# Nanobody design against an archaeal ribosomal RNA large subunit methyltransferase E

Target sequence: MRKHRVLGDHFYKRAKKLGYLSRAAFKLEDIQRKFRVIRKGVTVLDLGAAPGGWTQVSLGYVGKHGKVISVDLSPVKVDAPNLVKIQADITSPETIEKIKKHAEKVDVVLSDAAPHLSGIWEYDIVKHMELAEAAYNIACKLLSPGGNIVIKLFEGGEEVQAFITKVRRRFRRVSIYRTKATRKHSREMYLIGIGYSP

Starting nanobody, numbered sequentially along the chain: QVQLVESGGGSVQAGGSLRLSCAASGSISSIEAIGWYRQAPGKQRELVAAIIAGYIKIYADFVKGRFTISRDNAKNTVYLQMNSLKPEDTAVYYCKALQAVGPDSDEVYEYWGQGTQVTVSS

In silico complex, binder last:
């Protein structure tokens, strides 16, 4: 059988062979292999995209005829004809309108956004929840029916559980996943929402 | 067999620019990735930039927007435009290509050029 390989898997393996080893890229590849959140030809919105680990993986999976829109305050170090790069703060209210200039709706929303870690858990979890809520707000406005999300979370607290419960109401399936690339002591996890019901 | 020939190296003052070329020849139809590496004295060879699947461009973190990789399909040539050069960019620059062993294979043949010296003085 000549062609059972997903295009994005092929791209990822070539990037790895070149010595382009990003921990972020490994995390999305692991999520994609398990949950298949990105299909060929779709539009992906990549929030908190810099320096570009998830952007490059997403480009591989959407293929030449799909589209990726990346959003970050910092530069994204990936280029492609089907990549739009927006320099913006995902917590800012005007960011949705900037995205809408390039797509009315999107099929997948990804967020690996994280604050600078202070080392003080109580502060870090609050800042992280702010980013997760911002990503979800953008998804509620821009995600097509049947679309998928991946949002970085940190384990702990009633606020995280309330957030997960809220998201469950809008998706056919919600999973909480720790990637194989996650460090042993990390509280990092990912909310995977499949099948958006606006 | 794939042959890679680099050119365009030389000496330049800090802040200057150079354009490196990598001309590919031979049985090039199944090249899936082509890119640039560099090796400074006493250091390991490291990725600078690459093109994958003919259209996806990736850059090492140290590039910071100063270098641009591009290709000319008619000439089978890949370029590295290097701007705002720093003394830390002094190295031998190598072109590398990956060619799939077969249509669905995870295995690749690797090809290297002979390298071109880039020297950036203060």
């Amino acid at each position: 059988m000549r062609k059972h390989r997903v295009l994005g898997d092929h791209f990822y393996k070539r990037a790895k062979k070149l010595g382009y080893l990003s921990r972020a890229a490994f995390k999305l590849e692991d999520i994609q292999r398990k949950f298949r959140v990105i299909r060929k030809g779709v539009t992906v919105l990549d929030l908190g995209a810099a320096p570009g680990g998830w952007t490059q993986v997403s480009l591989g999976y959407v293929g030449k005829h799909g589209k990726v829109i990346s959003v970050d305050l910092s530069p994204v170090k990936v280029d492609a004809p089907n990549l739009v790069k927006i320099q913006a703060d995902i917590t800012s209210p005007e960011t949705i309108e900037k995205i809408k200039k390039h797509a009315e709706k999107v099929d997948v929303v990804l967020s690996d956004a994280a604050p600078h870690l202070s080392g003080i858990w109580e502060y870090d979890i609050v800042k992280h929840m702010e980013l997760a809520e911002a990503a979800y707000n953008i998804a509620c406005k821009l995600l097509s029916p049947g679309g998928n999300i991946v949002i970085k979370l940190f384990e702990g607290g009633e606020e995280v559980q309330a957030f997960i419960t809220k998201v469950r109401r809008r998706f056919r399936r919600v999973s909480i996943y720790r990637t194989k690339a996650t460090r042993k002591h990390s509280r990092e996890m990912y909310l995977i929402g499949i099948g958006y019901s606006p | 067999q794939v042959q890679l020939v680099e050119s365009g190296g030389g000496s330049v003052q800090a802040g200057g620019s150079l354009r490196l070329s990598c001309a590919a020849s031979g049985s090039i139809s199944s090249i899936e990735a082509i890119g640039w590496y560099r090796q400074a004295p006493g250091k390991q060879r490291e990725l600078v930039a690459a093109i994958i699947a003919g259209y996806i461009k990736i850059y090492a973190d140290f590039v910071k927007g100063r270098f641009t990789i591009s290709r000319d399909n008619a000439k089978n040539t890949v370029y590295l435009q290097m701007n705002s050069l720093k003394p830390e960019d002094t190295a031998v620059y190598y072109c590398k290509a990956l060619q799939a062993v077969g249509p669905d294979s995870d295995e690749v043949y690797e090809y290297w050029g002979q390298g071109t010296q880039v020297t950036v003085s203060s």

All structures here are computed, so every effect on binding is a prediction rather than a measurement.

## 1. What does Tyr55Glu do in the binder's CDR2 loop?

Prediction: Affinity is computed to be lower, and the starting design remains the baseline. Tyr55 packs against target Lys64 and Pro81 and hydrogen bonds to the Lys64 backbone. With glutamate, the model cannot place the binder reliably. A negative charge near lysine apparently cannot substitute for the broad aromatic ring.

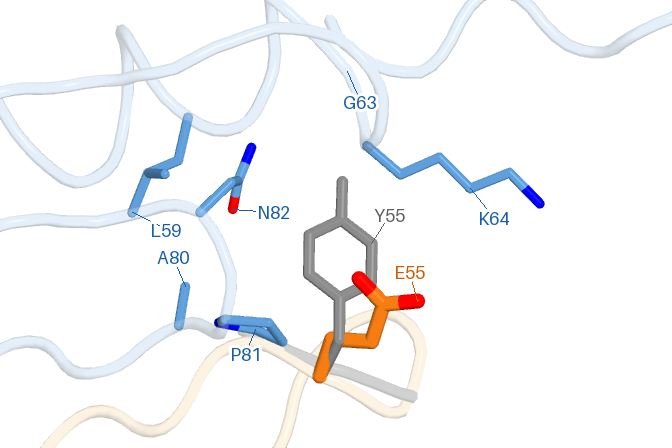
Tyr55Glu near target Lys64 and Pro81, with the old side chain gray, the new one orange and target residues blue. Only one of the repeated predictions is pictured each time, with dashes for its possible hydrogen bonds; only those that persist from model to model count as bonds in the text.

## 2. How does Asp106Gly in the binder's CDR3 loop fare?

Prediction: Predicted affinity is about the same, so the baseline stays. Asp106 forms salt bridges with target Arg5 and Lys13 and packs against Lys13. Glycine gives these up but keeps the backbone hydrogen bond to Arg14, while binder Lys96 gains one to the target's Lys17 backbone. The salt bridges may be worth little, or the new bond may offset them.

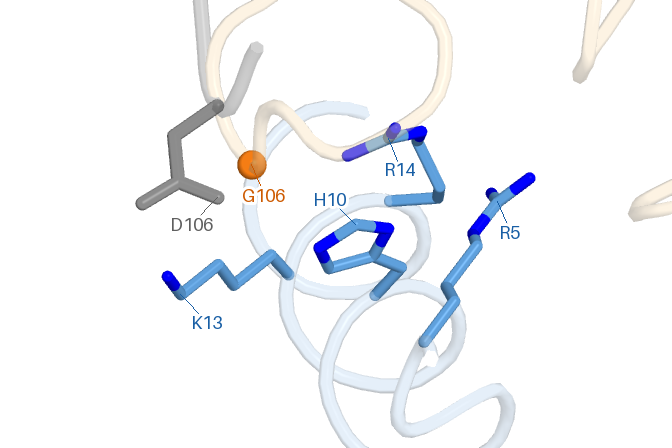
Asp106Gly with target Arg5, Lys13 and Arg14.

## 3. What follows from Lys57Met in CDR2 and Gly102Ser in CDR3?

Prediction: The pair comes out ahead and becomes the baseline. Like lysine, Met57 packs against target Asp79 and bonds with it backbone to backbone, which needs no positive charge. Position 102 has no persistent contact before or after. Binder Tyr55 trades its bond to target Lys64 for packing on Gly63, and binder Lys96 bonds to the target's Lys17 backbone. These small shifts do not clearly explain the gain.

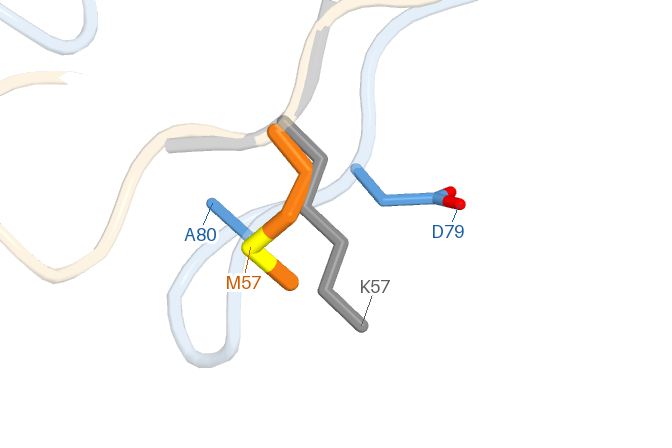
Lys57Met beside target Asp79 and Ala80.

## 4. What happens with Ile52Arg in CDR2 and Leu98Ser in CDR3?

Prediction: Predicted affinity is far higher, and both replacements enter the baseline. Ile52 packs against target Phe11, Ala15 and Leu18, whereas Arg52 hydrogen bonds to the Leu18 backbone and to Tyr20, also packing on that ring. Leu98 rests on target Arg14 and Leu18; Ser98 keeps the Leu18 contact and bonds to the Lys17 backbone.

The binder also shifts. Its Ile56 reaches target Gln56 and its Ile58 reaches Leu21, while its Glu32 loses a salt bridge to Arg14 and its Tyr37 a bond to Leu18. Polar side chains plausibly suit the backbone groups available where this target helix ends, though neither replacement can be credited alone.

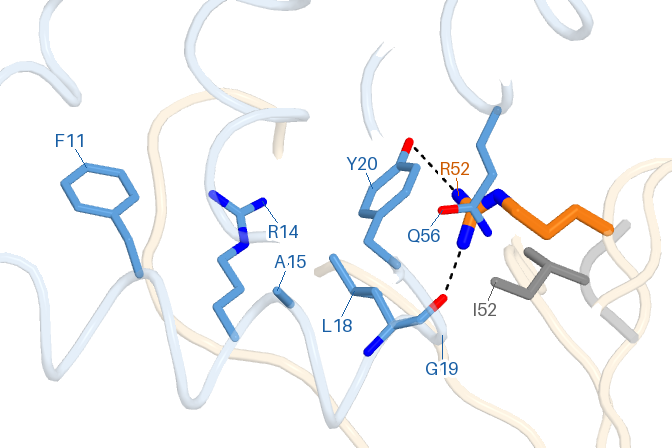
Ile52Arg among target Phe11, Ala15, Leu18 and Tyr20.

## 5. How do Tyr55Asp and Val108Leu compare with the baseline?

Prediction: They fall far behind and are dropped. Binder Tyr55 now bonds to the target's Leu59 backbone and packs against Gly63, Lys64 and Pro81, while Val108 in CDR3 rests on target Arg14, Lys17 and Leu18. The variant has no dependable binding pose. Losing the ring is a likely cause, given trial 1, but the larger leucine may also fit poorly.

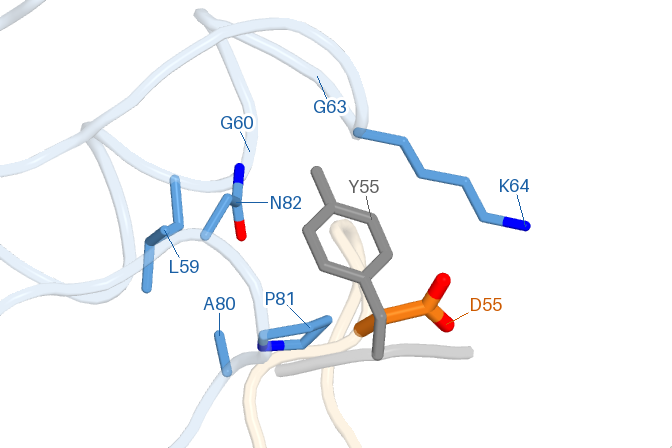
Tyr55Asp laid onto the baseline pose near target Leu59, Lys64 and Pro81.

## 6. What is the effect of Tyr55Trp with Ile58Glu in CDR2?

Prediction: The combination is computed to be strongly unfavorable and is not kept. No trustworthy pose emerges. Tryptophan is aromatic but bulkier than tyrosine and lacks its hydroxyl, while glutamate puts a charge where binder Ile58 packs against the nonpolar target Leu21. Either could be responsible.

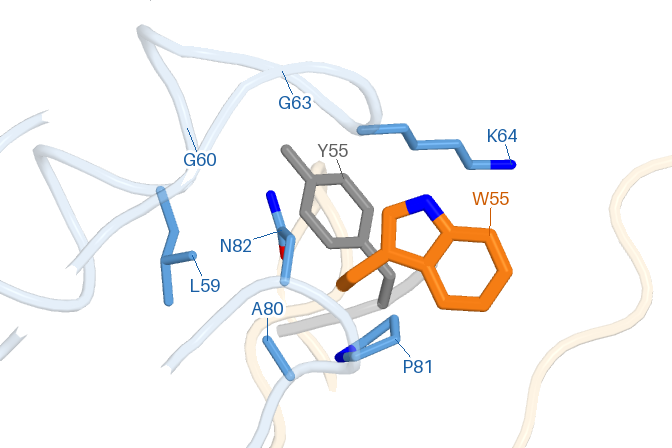
Tyr55Trp overlaid on the baseline pose near target Gly63, Lys64 and Pro81.

## 7. Where do Arg52Ser and Ala100Pro leave the binder?

Prediction: It is far inferior by the score, so the baseline holds. The variant's placement is uncertain. Serine is probably too short to reproduce Arg52's bonds to target Leu18 and Tyr20. Ala100 only grazes target Arg14 and Leu18, but proline restricts the backbone and could reshape CDR3.

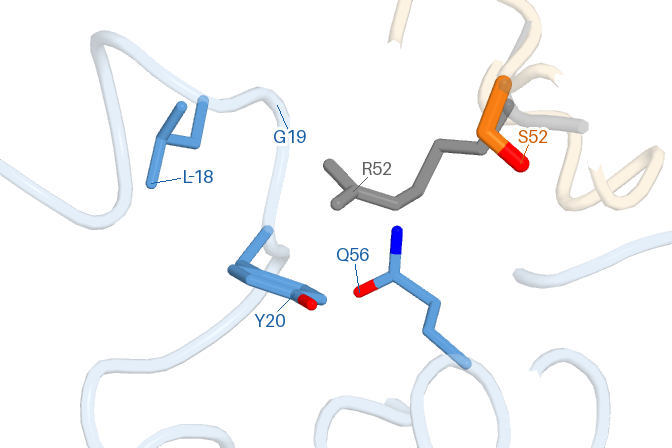
Arg52Ser placed on the baseline pose beside target Leu18 and Tyr20.

## 8. What does Asp106Gly do on the current baseline?

Prediction: Predicted affinity is higher, and Gly106 is carried forward. Here binder Asp106 packs against and hydrogen bonds to target His10, without the salt bridges it had in trial 2. Glycine merely brushes His10 and Arg14, so new contacts do not explain the gain. Its flexibility may help CDR3 settle. A replacement that is neutral in one design can thus matter in another.

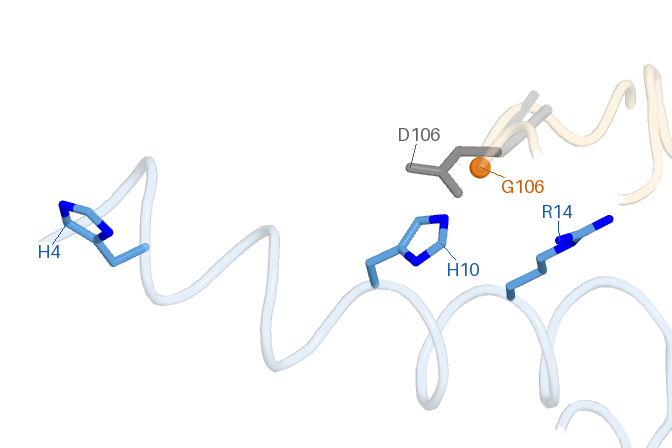
Asp106Gly with target His4, His10 and Arg14.

## 9. How does the binder respond to Ile58Phe and Pro103Ile?

Prediction: Computed affinity drops sharply, and both are discarded. Ile58 packs among target Gly19, Leu21 and Val78, while Pro103 in CDR3 touches Arg33 and makes a backbone hydrogen bond to Arg14. The variant cannot be positioned with confidence. Phenylalanine may crowd its site, or the loop may need proline's rigidity.

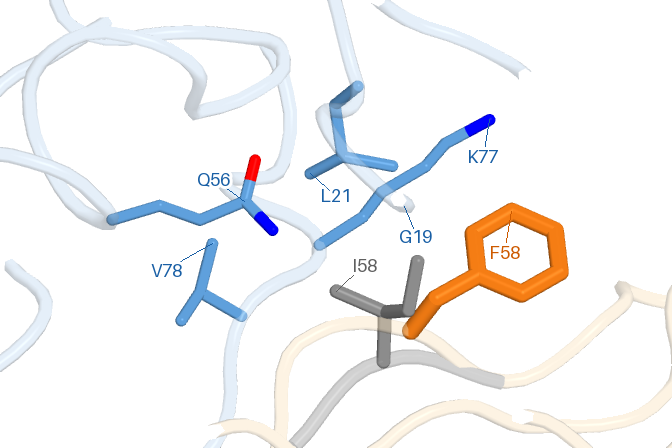
Ile58Phe laid onto the baseline pose near target Gly19, Leu21 and Val78.

## 10. What comes of Ile56Arg and Ile58Leu in CDR2?

Prediction: This pair comes out far behind, leaving the baseline unchanged. Binder Ile56 packs against target Gln56 and Leu59, next to Ile58's largely nonpolar site. The model finds no convincing arrangement for the variant. Arginine adds length and charge, and leucine branches differently from isoleucine, but their effects cannot be separated.

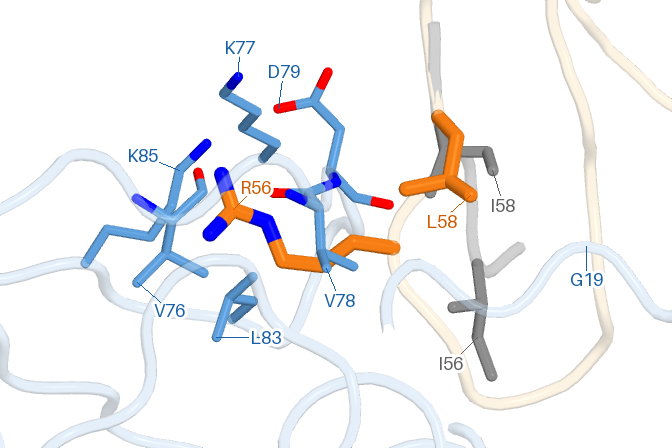
Ile56Arg and Ile58Leu overlaid on the baseline pose near target Lys77, Val78 and Asp79.

## 11. How do Tyr55Arg and Gly106Ser fare together?

Prediction: They are computed to be highly unfavorable and are set aside. The pose becomes unreliable. Arginine replaces the binder's ring with a positive charge near target Lys64, and serine limits backbone freedom near target His10 and Arg14. Every replacement tried at position 55 accompanies a loss, suggesting a preference for tyrosine, although only glutamate is tested alone.

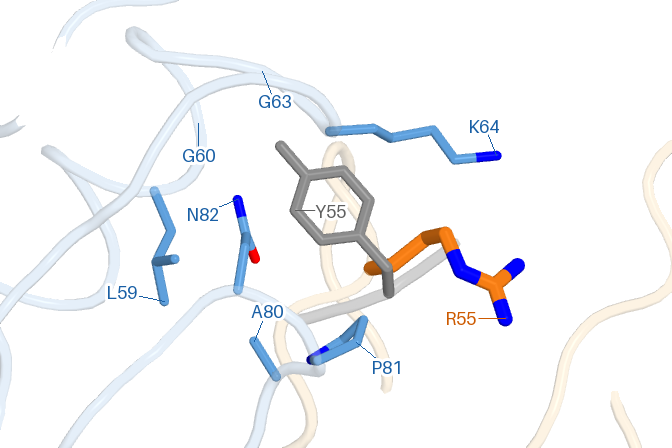
Tyr55Arg placed on the baseline pose near target Leu59, Lys64 and Pro81.

## 12. What about Glu32Ile in CDR1 with Ile56Tyr in CDR2?

Prediction: Predicted affinity is much lower, and the baseline stands. Binder Glu32 packs against target Leu18, and Ile56 against Gln56 and Leu59; the variant yields no reliable contacts to compare. Isoleucine might seem a good partner for Leu18, but any benefit is hidden. As with arginine, a larger residue at position 56 may not fit.

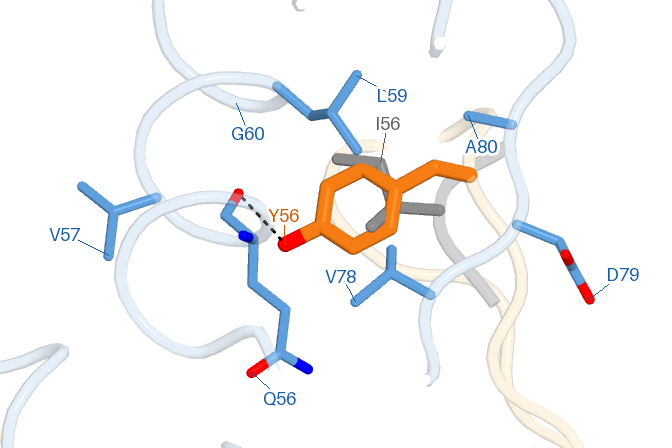
Ile56Tyr near target Gln56, Leu59 and Val78.

## 13. What do Met57Asp and Val108Tyr bring?

Prediction: The design is markedly inferior by the score and is not adopted. Its binding position is unresolved. Aspartate brings a like charge toward target Asp79, possibly disturbing the backbone pairing that both lysine and methionine support. Tyrosine may be too bulky where binder Val108 meets target Arg14, Lys17 and Leu18.

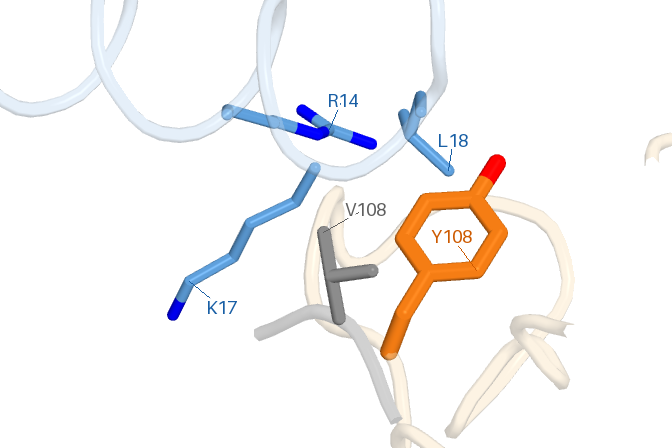
Val108Tyr laid onto the baseline pose beside target Arg14, Lys17 and Leu18.

## 14. What changes with Lys96Trp and Ser105Glu in CDR3?

Prediction: Computed affinity is essentially unchanged, so neither is kept. Trp96 packs against target Lys17 instead of bonding to its backbone. Ser105 only skims target His10 and Arg14, whereas Glu105 bonds to Arg14 through its own backbone. Binder Pro103 and Asp104 gain packing on target Glu29 and Phe26, respectively, and binder Ile58 loses Gly19. Gains and losses appear to cancel.

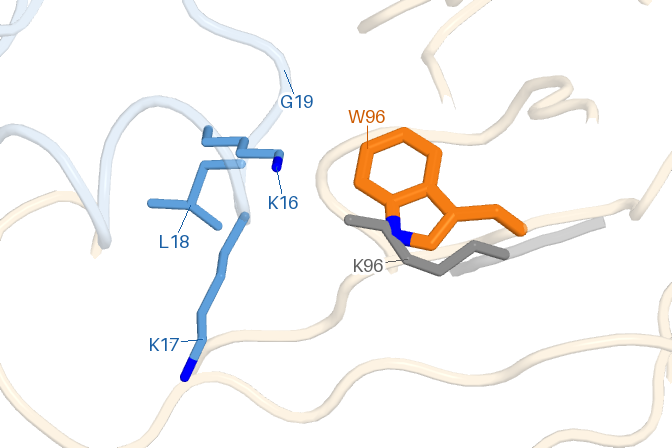
Lys96Trp beside target Lys17 and Leu18.

## 15. What does Ile31Phe do in CDR1?

Prediction: It comes out far behind, and Ile31 stays. Neither side chain contacts the target consistently. Binder Ser98 loses its packing on target Leu18, and binder Ile58 gains packing on Gln56, which hardly explains so large a drop. Phenylalanine may disturb how the binder's own loops sit.

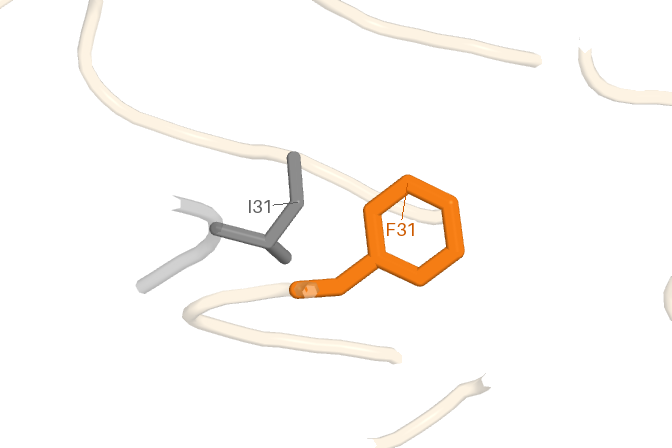
Ile31Phe, with no target residue close enough to be drawn.

## 16. How do Ser98Phe and Gly106Arg in CDR3 perform?

Prediction: Predicted affinity is lower, and the baseline is retained. Phe98 packs against target Lys17 and Leu18 but lacks serine's bond to the Lys17 backbone. Arg106 finds no lasting contact where glycine grazes His10 and Arg14. Binder Arg52 also loses its bond to target Tyr20, and binder Lys96 its bond to Lys17. Extra bulk seems a poor exchange for these hydrogen bonds.

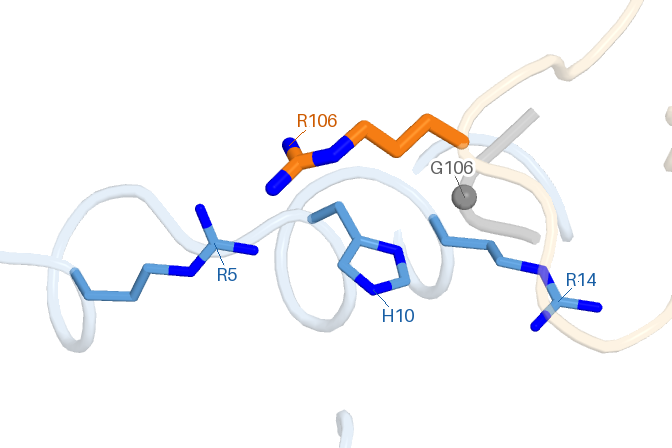
Gly106Arg with target Arg5, His10 and Arg14.

## 17. What results from Gln99Arg and Ser105Phe in CDR3?

Prediction: The pair is superior by the score and becomes the baseline. Gln99 has no regular contact, and Arg99 just brushes target Leu18. In place of serine's glancing contacts, Phe105 packs against target Leu7, His10 and Phe11. Neighboring binder Asp104 gains packing on Phe11 and backbone bonds to His10 and Arg14, while binder Ile58 loses contact with Gly19. Covering this nonpolar and aromatic helix face plausibly helps, though Phe105 is not tested alone.

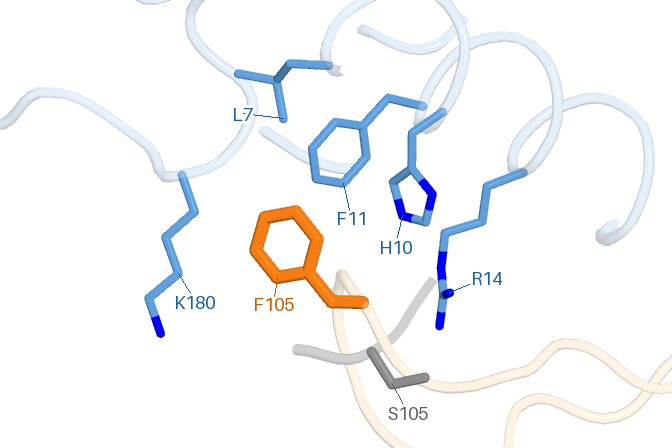
Ser105Phe among target Leu7, His10, Phe11 and Arg14.

## Which design is best overall?

The design from trial 17 has far higher predicted affinity than the start, with a confidently modeled interface. It carries Ile52Arg, Lys57Met, Leu98Ser, Gln99Arg, Gly102Ser, Ser105Phe and Asp106Gly.

Final sequence: QVQLVESGGGSVQAGGSLRLSCAASGSISSIEAIGWYRQAPGKQRELVAAIRAGYIMIYADFVKGRFTISRDNAKNTVYLQMNSLKPEDTAVYYCKASRAVSPDFGEVYEYWGQGTQVTVSS

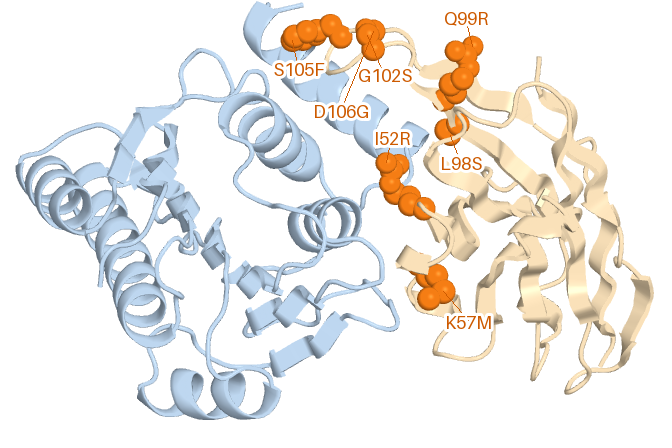
The final complex, with the target pale blue, the binder pale orange and side chains that differ from the start as orange spheres.

## What does this target want from a binder?

The predictions favor hydrogen bonds around target Lys17, Leu18 and Tyr20, supplied by a long arginine at binder position 52 and a small serine at 98. The rest of CDR2 provides a close fit: Tyr55 against target Gly63, Lys64 and Pro81, compact isoleucines at 56 and 58 against Leu59, Leu21 and Val78, and an uncharged Met57 pairing its backbone with Asp79.

In CDR3, they favor an aromatic Phe105 against target Leu7, His10 and Phe11, a flexible Gly106, and a small nonpolar Val108 against Arg14, Lys17 and Leu18. The final model also has salt bridges from binder Asp61 to target Lys77 and from binder Asp104 to Arg33, although Asp104 lies near the like-charged target Asp30.

The predictions argue against replacing binder Tyr55 with glutamate or Ile31 with phenylalanine. Less certainly, because these replacements come in pairs, they discourage other changes at 55, shortening Arg52, charge or bulk at 56 and 58, an acid at 57, and larger side chains at 98, 106 and 108.